A helical surface that mixes exposed charges with nonpolar patches poses a double problem: a binder must cover the hydrocarbon while leaving the neighbouring polar groups either solvated or hydrogen bonded. Here the surface belongs to a MerR family transcriptional regulator from Bacteroidota, and the binder is a nanobody. All structures and effects described come from computation, not from experiment.

Target sequence: MQDLISQDECCVQYNIESSFIQALGEYGLLEITTVAETTYVHAEQLHELEKFIRLHYDLNINMEGIDAIAHLLSKVQNLQQKNNYLRRRLLVLGDDEDIV

Starting nanobody: EVQLQASGGGLVQPGGSLRLSCAASGISVRYYIMSWYRQAPGKQREVVATIGRYGDINYQDSVEGRFTISRDMAKNTVYLQMNSLKPEDTAVYFCNAQLLFSPEVEYWGQGTQVTVSS

The predicted pose of the binder on its target:
Amino acid sequence: MQDLISQDECCVQYNIESSFIQALGEYGLLEITTVAETTYVHAEQLHELEKFIRLHYDLNINMEGIDAIAHLLSKVQNLQQKNNYLRRRLLVLGDDEDIV
Amino acid sequence: EVQLQASGGGLVQPGGSLRLSCAASGISVRYYIMSWYRQAPGKQREVVATIGRYGDINYQDSVEGRFTISRDMAKNTVYLQMNSLKPEDTAVYFCNAQLLFSPEVEYWGQGTQVTVSS
Repeated sequence: MQDLISQDECCVQYNIESSFIQALGEYGLLEITTVAETTYVHAEQLHELEKFIRLHYDLNINMEGIDAIAHLLSKVQNLQQKNNYLRRRLLVLGDDEDIV
Repeated sequence: EVQLQASGGGLVQPGGSLRLSCAASGISVRYYIMSWYRQAPGKQREVVATIGRYGDINYQDSVEGRFTISRDMAKNTVYLQMNSLKPEDTAVYFCNAQLLFSPEVEYWGQGTQVTVSS
């Protein structure tokens, strides 16, 4: 039930090095699956791979930098989620203002 | 195909406990931001608890100290342990998975009903 794309196919399609995909897997940034010694990327994560390609090849960000960005983005998303909840609570609790 | 199967809901008295489970298939929970949401009748769906890819956890203020989110990578399952349940916790509970760098990639489970009544 999982759609898999081989590492070799990804490398050809995106014109990237297999070592880059392996590094993403080692950092836990991208899920890779090995079946019969062939490495696969999950199709639903190709959107993520495309983002990592831009960071690395277009912006010259190394793996440590991508990992740091991932940690910071996770923190930002947690803060945004809490902010959205608090704003909705203020709308419910508003007295004379419907946030107009 | 990605599926998030939520289970463990039920009817419980105030002060009771329930453990919700969200079993994932088609994705690995390790690579997703996993959340529990709830929706009470006539209210908007709201986030209850979130566990990020790096284990950072966030709770809605009204449940902090009573609810605990956790995940089991080997079973590919996310849990919500709900203790000291109150009638206000009555809702349909949904699990959610979202990619960190591609937040438009988002999956919802079917809900499980939690009812807290005296």

Residues are numbered sequentially along each chain, without an antibody scheme. Each round mutates the reference, the best design so far, and its mutations are kept only if predicted binding improves.

In round 1, S28->D/V105->I is predicted to weaken binding. Residue 28 in CDR1 still grazes target E31, and residue 105 in CDR3 still rests against target H47, while framework V47 loses target Q81. Repulsion between the new aspartate and the glutamate is plausible, but the two mutations are not separated.

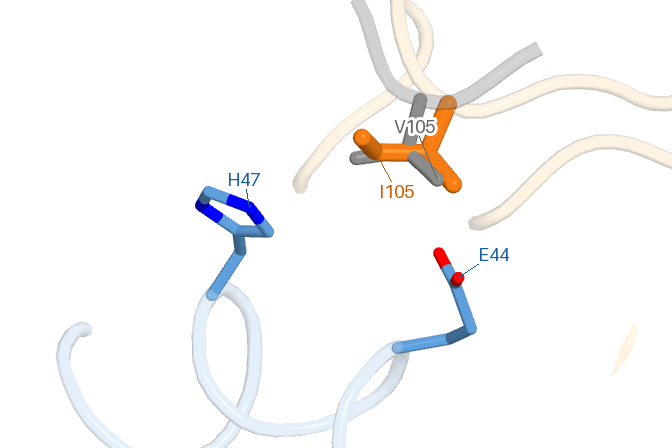
V105->I near target E44 and H47, with the old side chain gray, the new one orange and target residues blue. Throughout, dashed lines are the polar contacts of just the one model drawn; the description keeps to bonds found in a majority of the models.

Round 2 introduces Y32->D/Y107->F, and predicted affinity is essentially unchanged. CDR1 gives up a marginal approach to target E44 and Q45, while F107 in CDR3 settles against E44. Gains and losses elsewhere may also cancel, and neither mutation is kept.

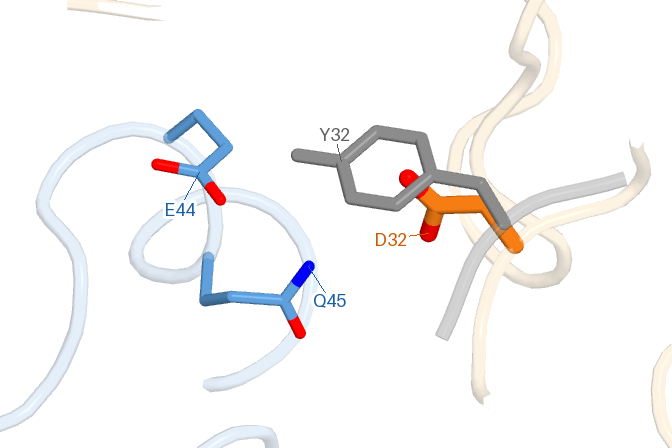
Y32->D beside target E44 and Q45.

The round 3 variant, Y32->V/F101->K, is expected to be a much weaker binder. It cannot be placed reliably, so its contacts are unknown. In the reference, F101 of CDR3 occupies a largely nonpolar pocket lined by target F52, I69, A70 and L73, where burying a lysine charge would probably be costly.

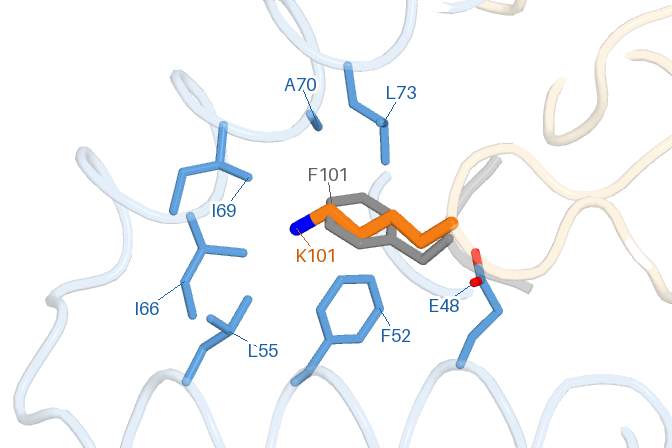
F101->K, laid onto the reference pose among target E48, F52, I69, A70 and L73.

With Y31->F/I33->S in round 4, predicted affinity increases. In CDR1, the ring at 31 keeps the target loop residues G28, L30 and E31 and adds L29. The smaller S33 only skims target Q77 and N78, and binder Q98 gains a hydrogen bond to Q77. A less polar ring against the leucines or extra room near the glutamine could account for the gain. This variant becomes the reference.

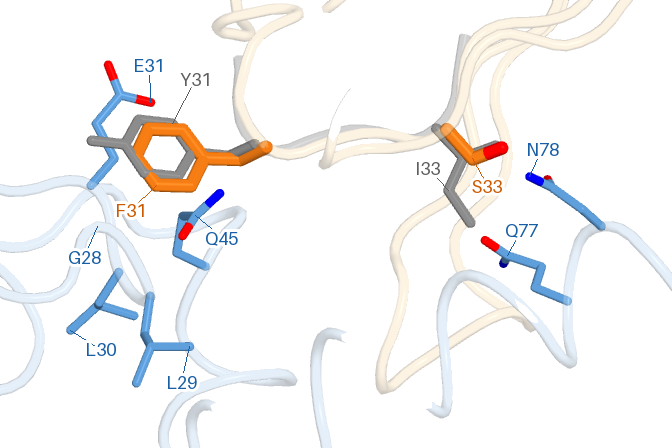
Y31->F/I33->S with target G28 to E31, Q77 and N78.

Round 5, R53->S/Y54->L, leaves predicted binding about the same. In CDR2, serine forfeits the arginine's salt bridge to target E48 and its hydrogen bonds to the backbone of target G28 and L29. Leucine keeps target A70 and H71 but loses S74. New packing by binder V47 and N58 may compensate, or the polar contacts may barely repay their desolvation. The reference stands.

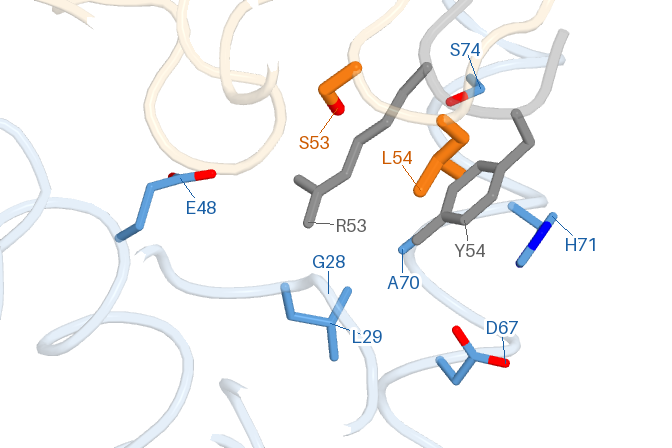
R53->S/Y54->L with target G28, L29, E48, A70, H71 and S74.

For S33->T/N58->S in round 6, no appreciable change in affinity is predicted. T33 lies against target Q77 and hydrogen bonds to it, while CDR2 residue 58 stays at the fringe of target N78. The added bond may simply replace one to water.

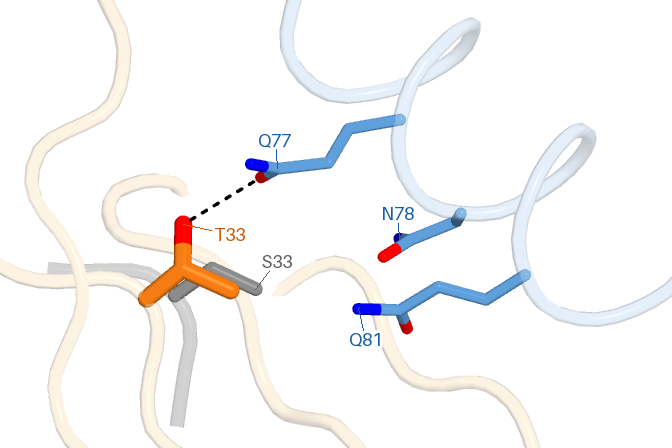
S33->T near target Q77, N78 and Q81.

Round 7 combines G52->S/Y54->F/F101->L/V105->I, and the variant is predicted to bind more tightly. L101 keeps the backbone hydrogen bonds to target E48 and K51 and the contact with F52, but no longer reaches L55, I69, A70 or L73. F54 covers target A70, H71 and S74 as tyrosine did, and binder residues 52 and 105 also keep their partners. Binder D56 loses its hydrogen bonds to target S74 and N78, while N58 gains packing with the latter. These changes, mostly losses, do not explain the gain. All four mutations are carried forward.

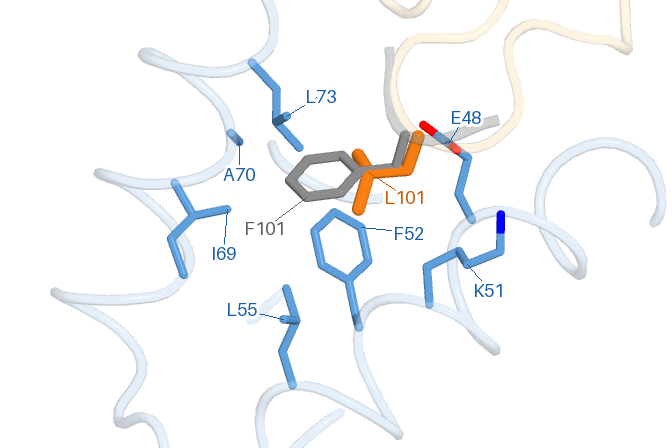
F101->L among target E48, K51, F52, L55, I69, A70 and L73.

In round 8, with F31->V/D56->L, predicted affinity decreases sharply. V31 meets target E31 and Q45 but loses L29 and L30, and L56 in CDR2 replaces a salt bridge to target K75 with simple packing. Poorer coverage of the loop and an unpaired lysine may both contribute.

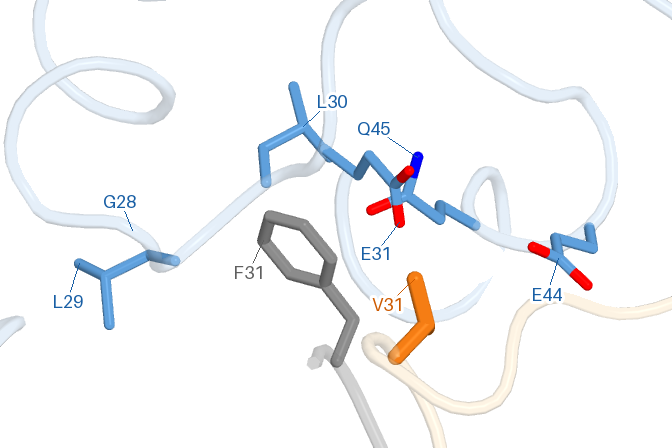
F31->V beside target G28 to E31, E44 and Q45.

Round 9, N58->I/L100->H/P103->S/I105->Q, is predicted to weaken binding greatly, and the variant's position on the target is uncertain. In the reference, L100 of CDR3 lies against target A70, L73 and S74, and I105 against H47. Polar replacements may suit these surfaces poorly, and losing proline may loosen the loop.

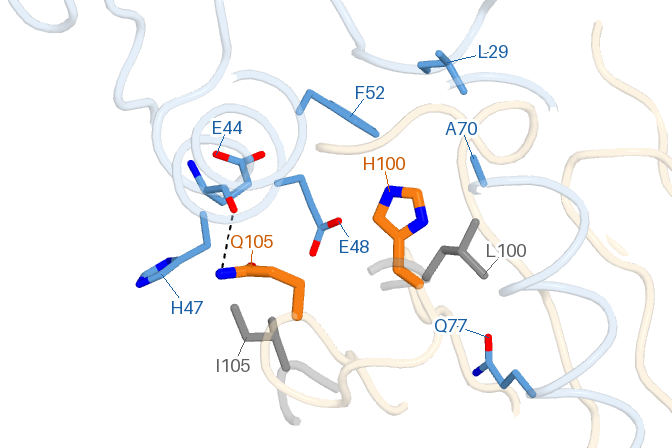
L100->H/I105->Q with target H47, E48, F52, A70 and Q77.

The S52->T/F54->S/L99->N/L100->K variant of round 10 is predicted to bind far more weakly. No dependable binding geometry emerges. The mutations remove hydrophobic side chains that cover target E48 (binder L99) and the helix from A70 to S74 (binder F54 and L100), a likely cause that cannot be assigned to any one position.

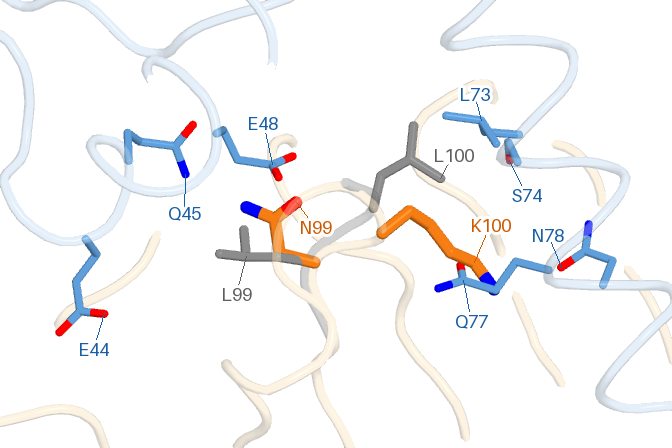
L99->N/L100->K, superimposed on the reference pose near target E48, L73, S74 and Q77.

Round 11 tests Y32->F/F54->L/L99->A/L100->P, which is expected to give a much weaker binder. Its placement is also unresolved. Alanine would offer target E48 less surface, and proline, which restricts the backbone and lacks an amide hydrogen, could distort CDR3. Nonpolar character alone appears insufficient.

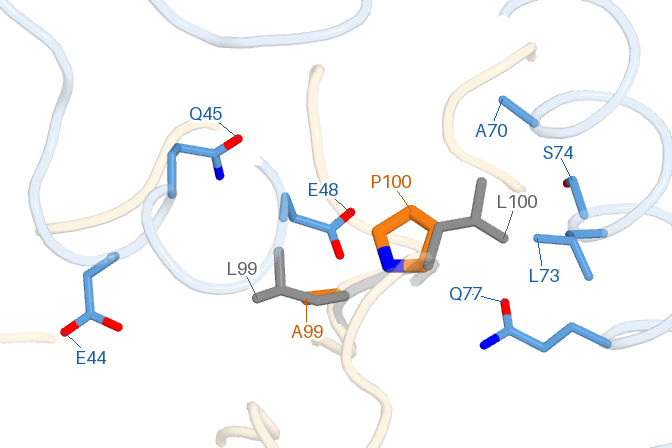
L99->A/L100->P, overlaid on the reference pose near target E48, A70, L73, S74 and Q77.

In round 12, S33->I/S52->G/F54->Y/L101->F restores four starting residues, and predicted affinity decreases. F101 again reaches target I69, A70 and L73, and I33 engages Q77, while binder R53 loses its packing against target L29. The contacts offer no clear explanation, but as in round 7, the design that fills more of the pocket is not the one favored.

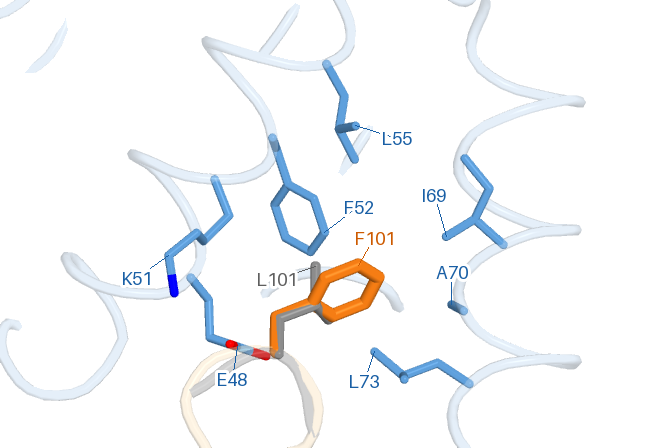
L101->F among target E48, K51, F52, I69, A70 and L73.

Round 13, S28->T/L101->M, is predicted to strengthen binding. Where serine only grazed target E31, T28 rests against it and hydrogen bonds to both E31 and Q2. M101 preserves the leucine's contacts and adds target L73. Threonine's methyl group may orient its hydroxyl, and flexible methionine may reach into the pocket without a ring's bulk. Both enter the reference.

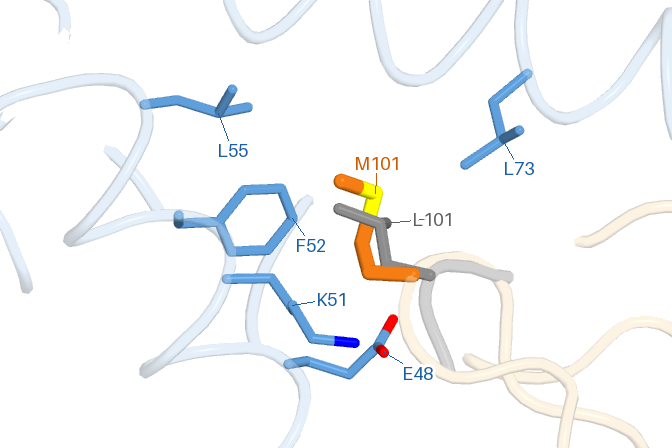
L101->M among target E48, K51, F52, L55 and L73.

The round 14 variant, R53->N/F54->W, is predicted to bind more weakly. N53 retains only the hydrogen bond to the target G28 backbone, while W54 adds contact with target L29 and a hydrogen bond to D67. Elsewhere, binder T50 loses its bond to target Q81, and binder L100 loses target L73. Since arginine is removed without net cost in round 5, displacement by the large indole is a plausible, though unisolated, cause.

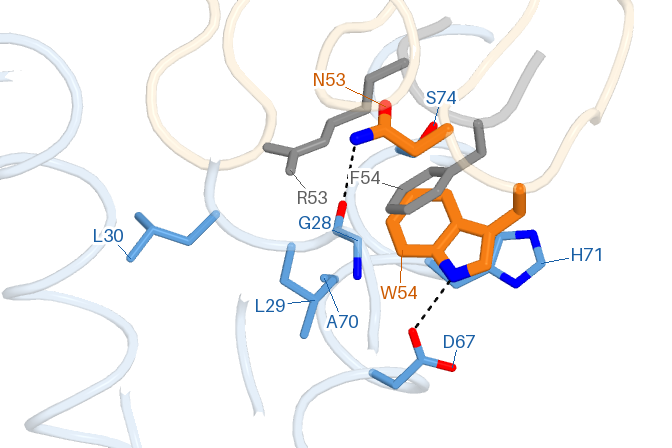
R53->N/F54->W with target G28, L29, D67, A70, H71 and S74.

With S52->A/R53->K/I105->R/Y107->P in round 15, predicted affinity decreases steeply. K53 holds target L29 but not G28 or E48, R105 adds a hydrogen bond to target H47, and P107 loses a faint contact with target E44. These changes seem modest for so large an effect; proline may disturb the base of CDR3.

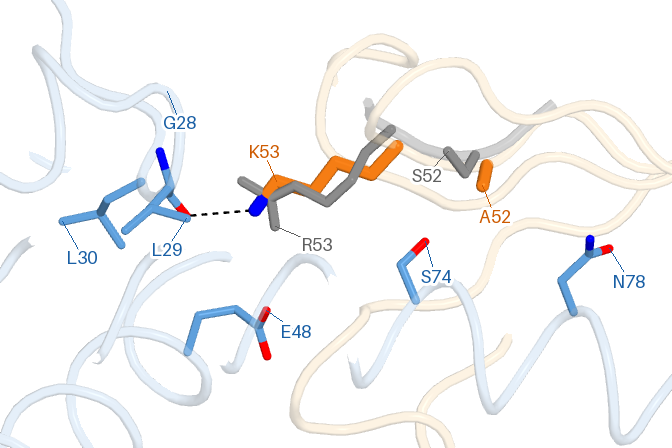
S52->A/R53->K with target G28, L29, E48, S74 and N78.

Round 16 introduces N58->D/M101->L, and the variant is expected to bind about as well as the reference, which is retained. D58 adds a salt bridge to target K82, and L101 now matches methionine's contacts, including target L73. Leucine and methionine may thus be nearly interchangeable, unless the salt bridge masks a loss.

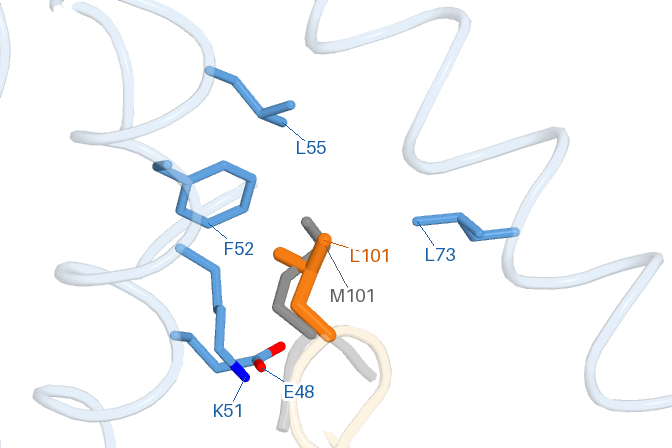
M101->L among target E48, K51, F52, L55 and L73.

In round 17, F54->M/L99->I is predicted to weaken binding substantially. M54 keeps target A70 and H71 but loses S74. I99 still touches target E48 and gains a backbone hydrogen bond to Q77, yet binder S102 loses a hydrogen bond to E48. Leucine at 54 sheds the same contact without net penalty in round 5, so a shift of CDR3 around the β-branched isoleucine may contribute.

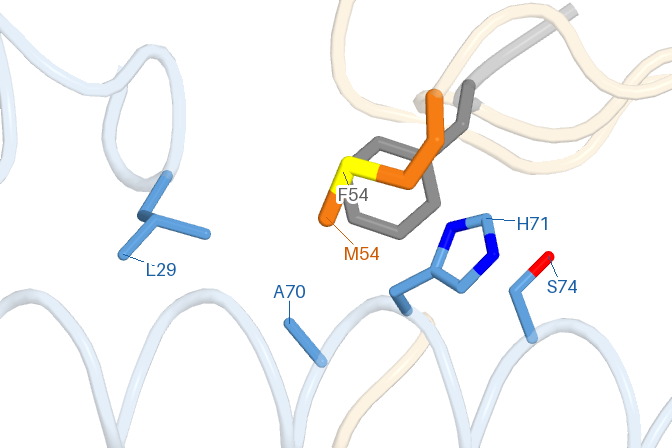
F54->M beside target L29, A70, H71 and S74.

The best design overall is that of round 13. It carries S28->T/Y31->F/I33->S/G52->S/Y54->F/F101->M/V105->I, has a confidently modelled interface, and is expected to be a much stronger binder than the starting nanobody.

Final sequence: EVQLQASGGGLVQPGGSLRLSCAASGITVRFYSMSWYRQAPGKQREVVATISRFGDINYQDSVEGRFTISRDMAKNTVYLQMNSLKPEDTAVYFCNAQLLMSPEIEYWGQGTQVTVSS

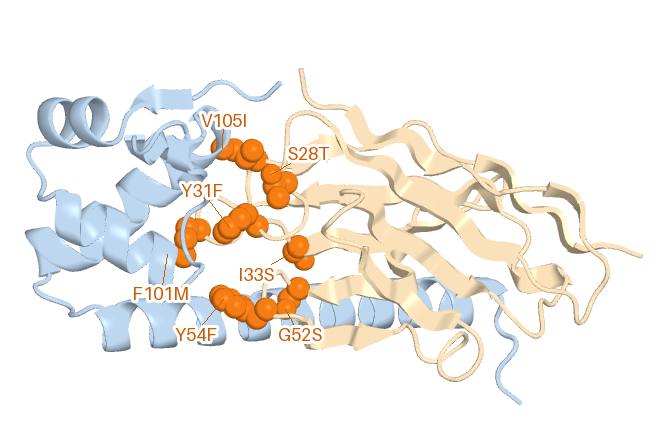
The final complex, with the target pale blue, the binder pale orange and side chains that differ from the start as orange spheres.

For this target, the predictions favor a CDR3 that pairs hydrophobic packing with backbone hydrogen bonds. Binder L99 lies against target E48, L100 against A70, L73 and S74, and methionine or leucine at 101 against F52 and L73, while the backbone at 101 and the serine at 102 engage target E48 and K51. On the flanks, the favored design places phenylalanine at 31 on the target's L30 and E31 loop, phenylalanine at 54 on its A70 to S74 helix, threonine at 28 near Q2 and E31, and aspartate at 56 opposite K75. Binder positions 32 and 58 appear more tolerant.

The predictions disfavor variants with polar or charged side chains at 99 to 101, proline at 100 or 107, or a small residue at 31 together with loss of the acid at 56, and even the conservative pairing of M54 with I99. These preferences all come from combined mutations, and an added contact alone is a poor guide to predicted affinity.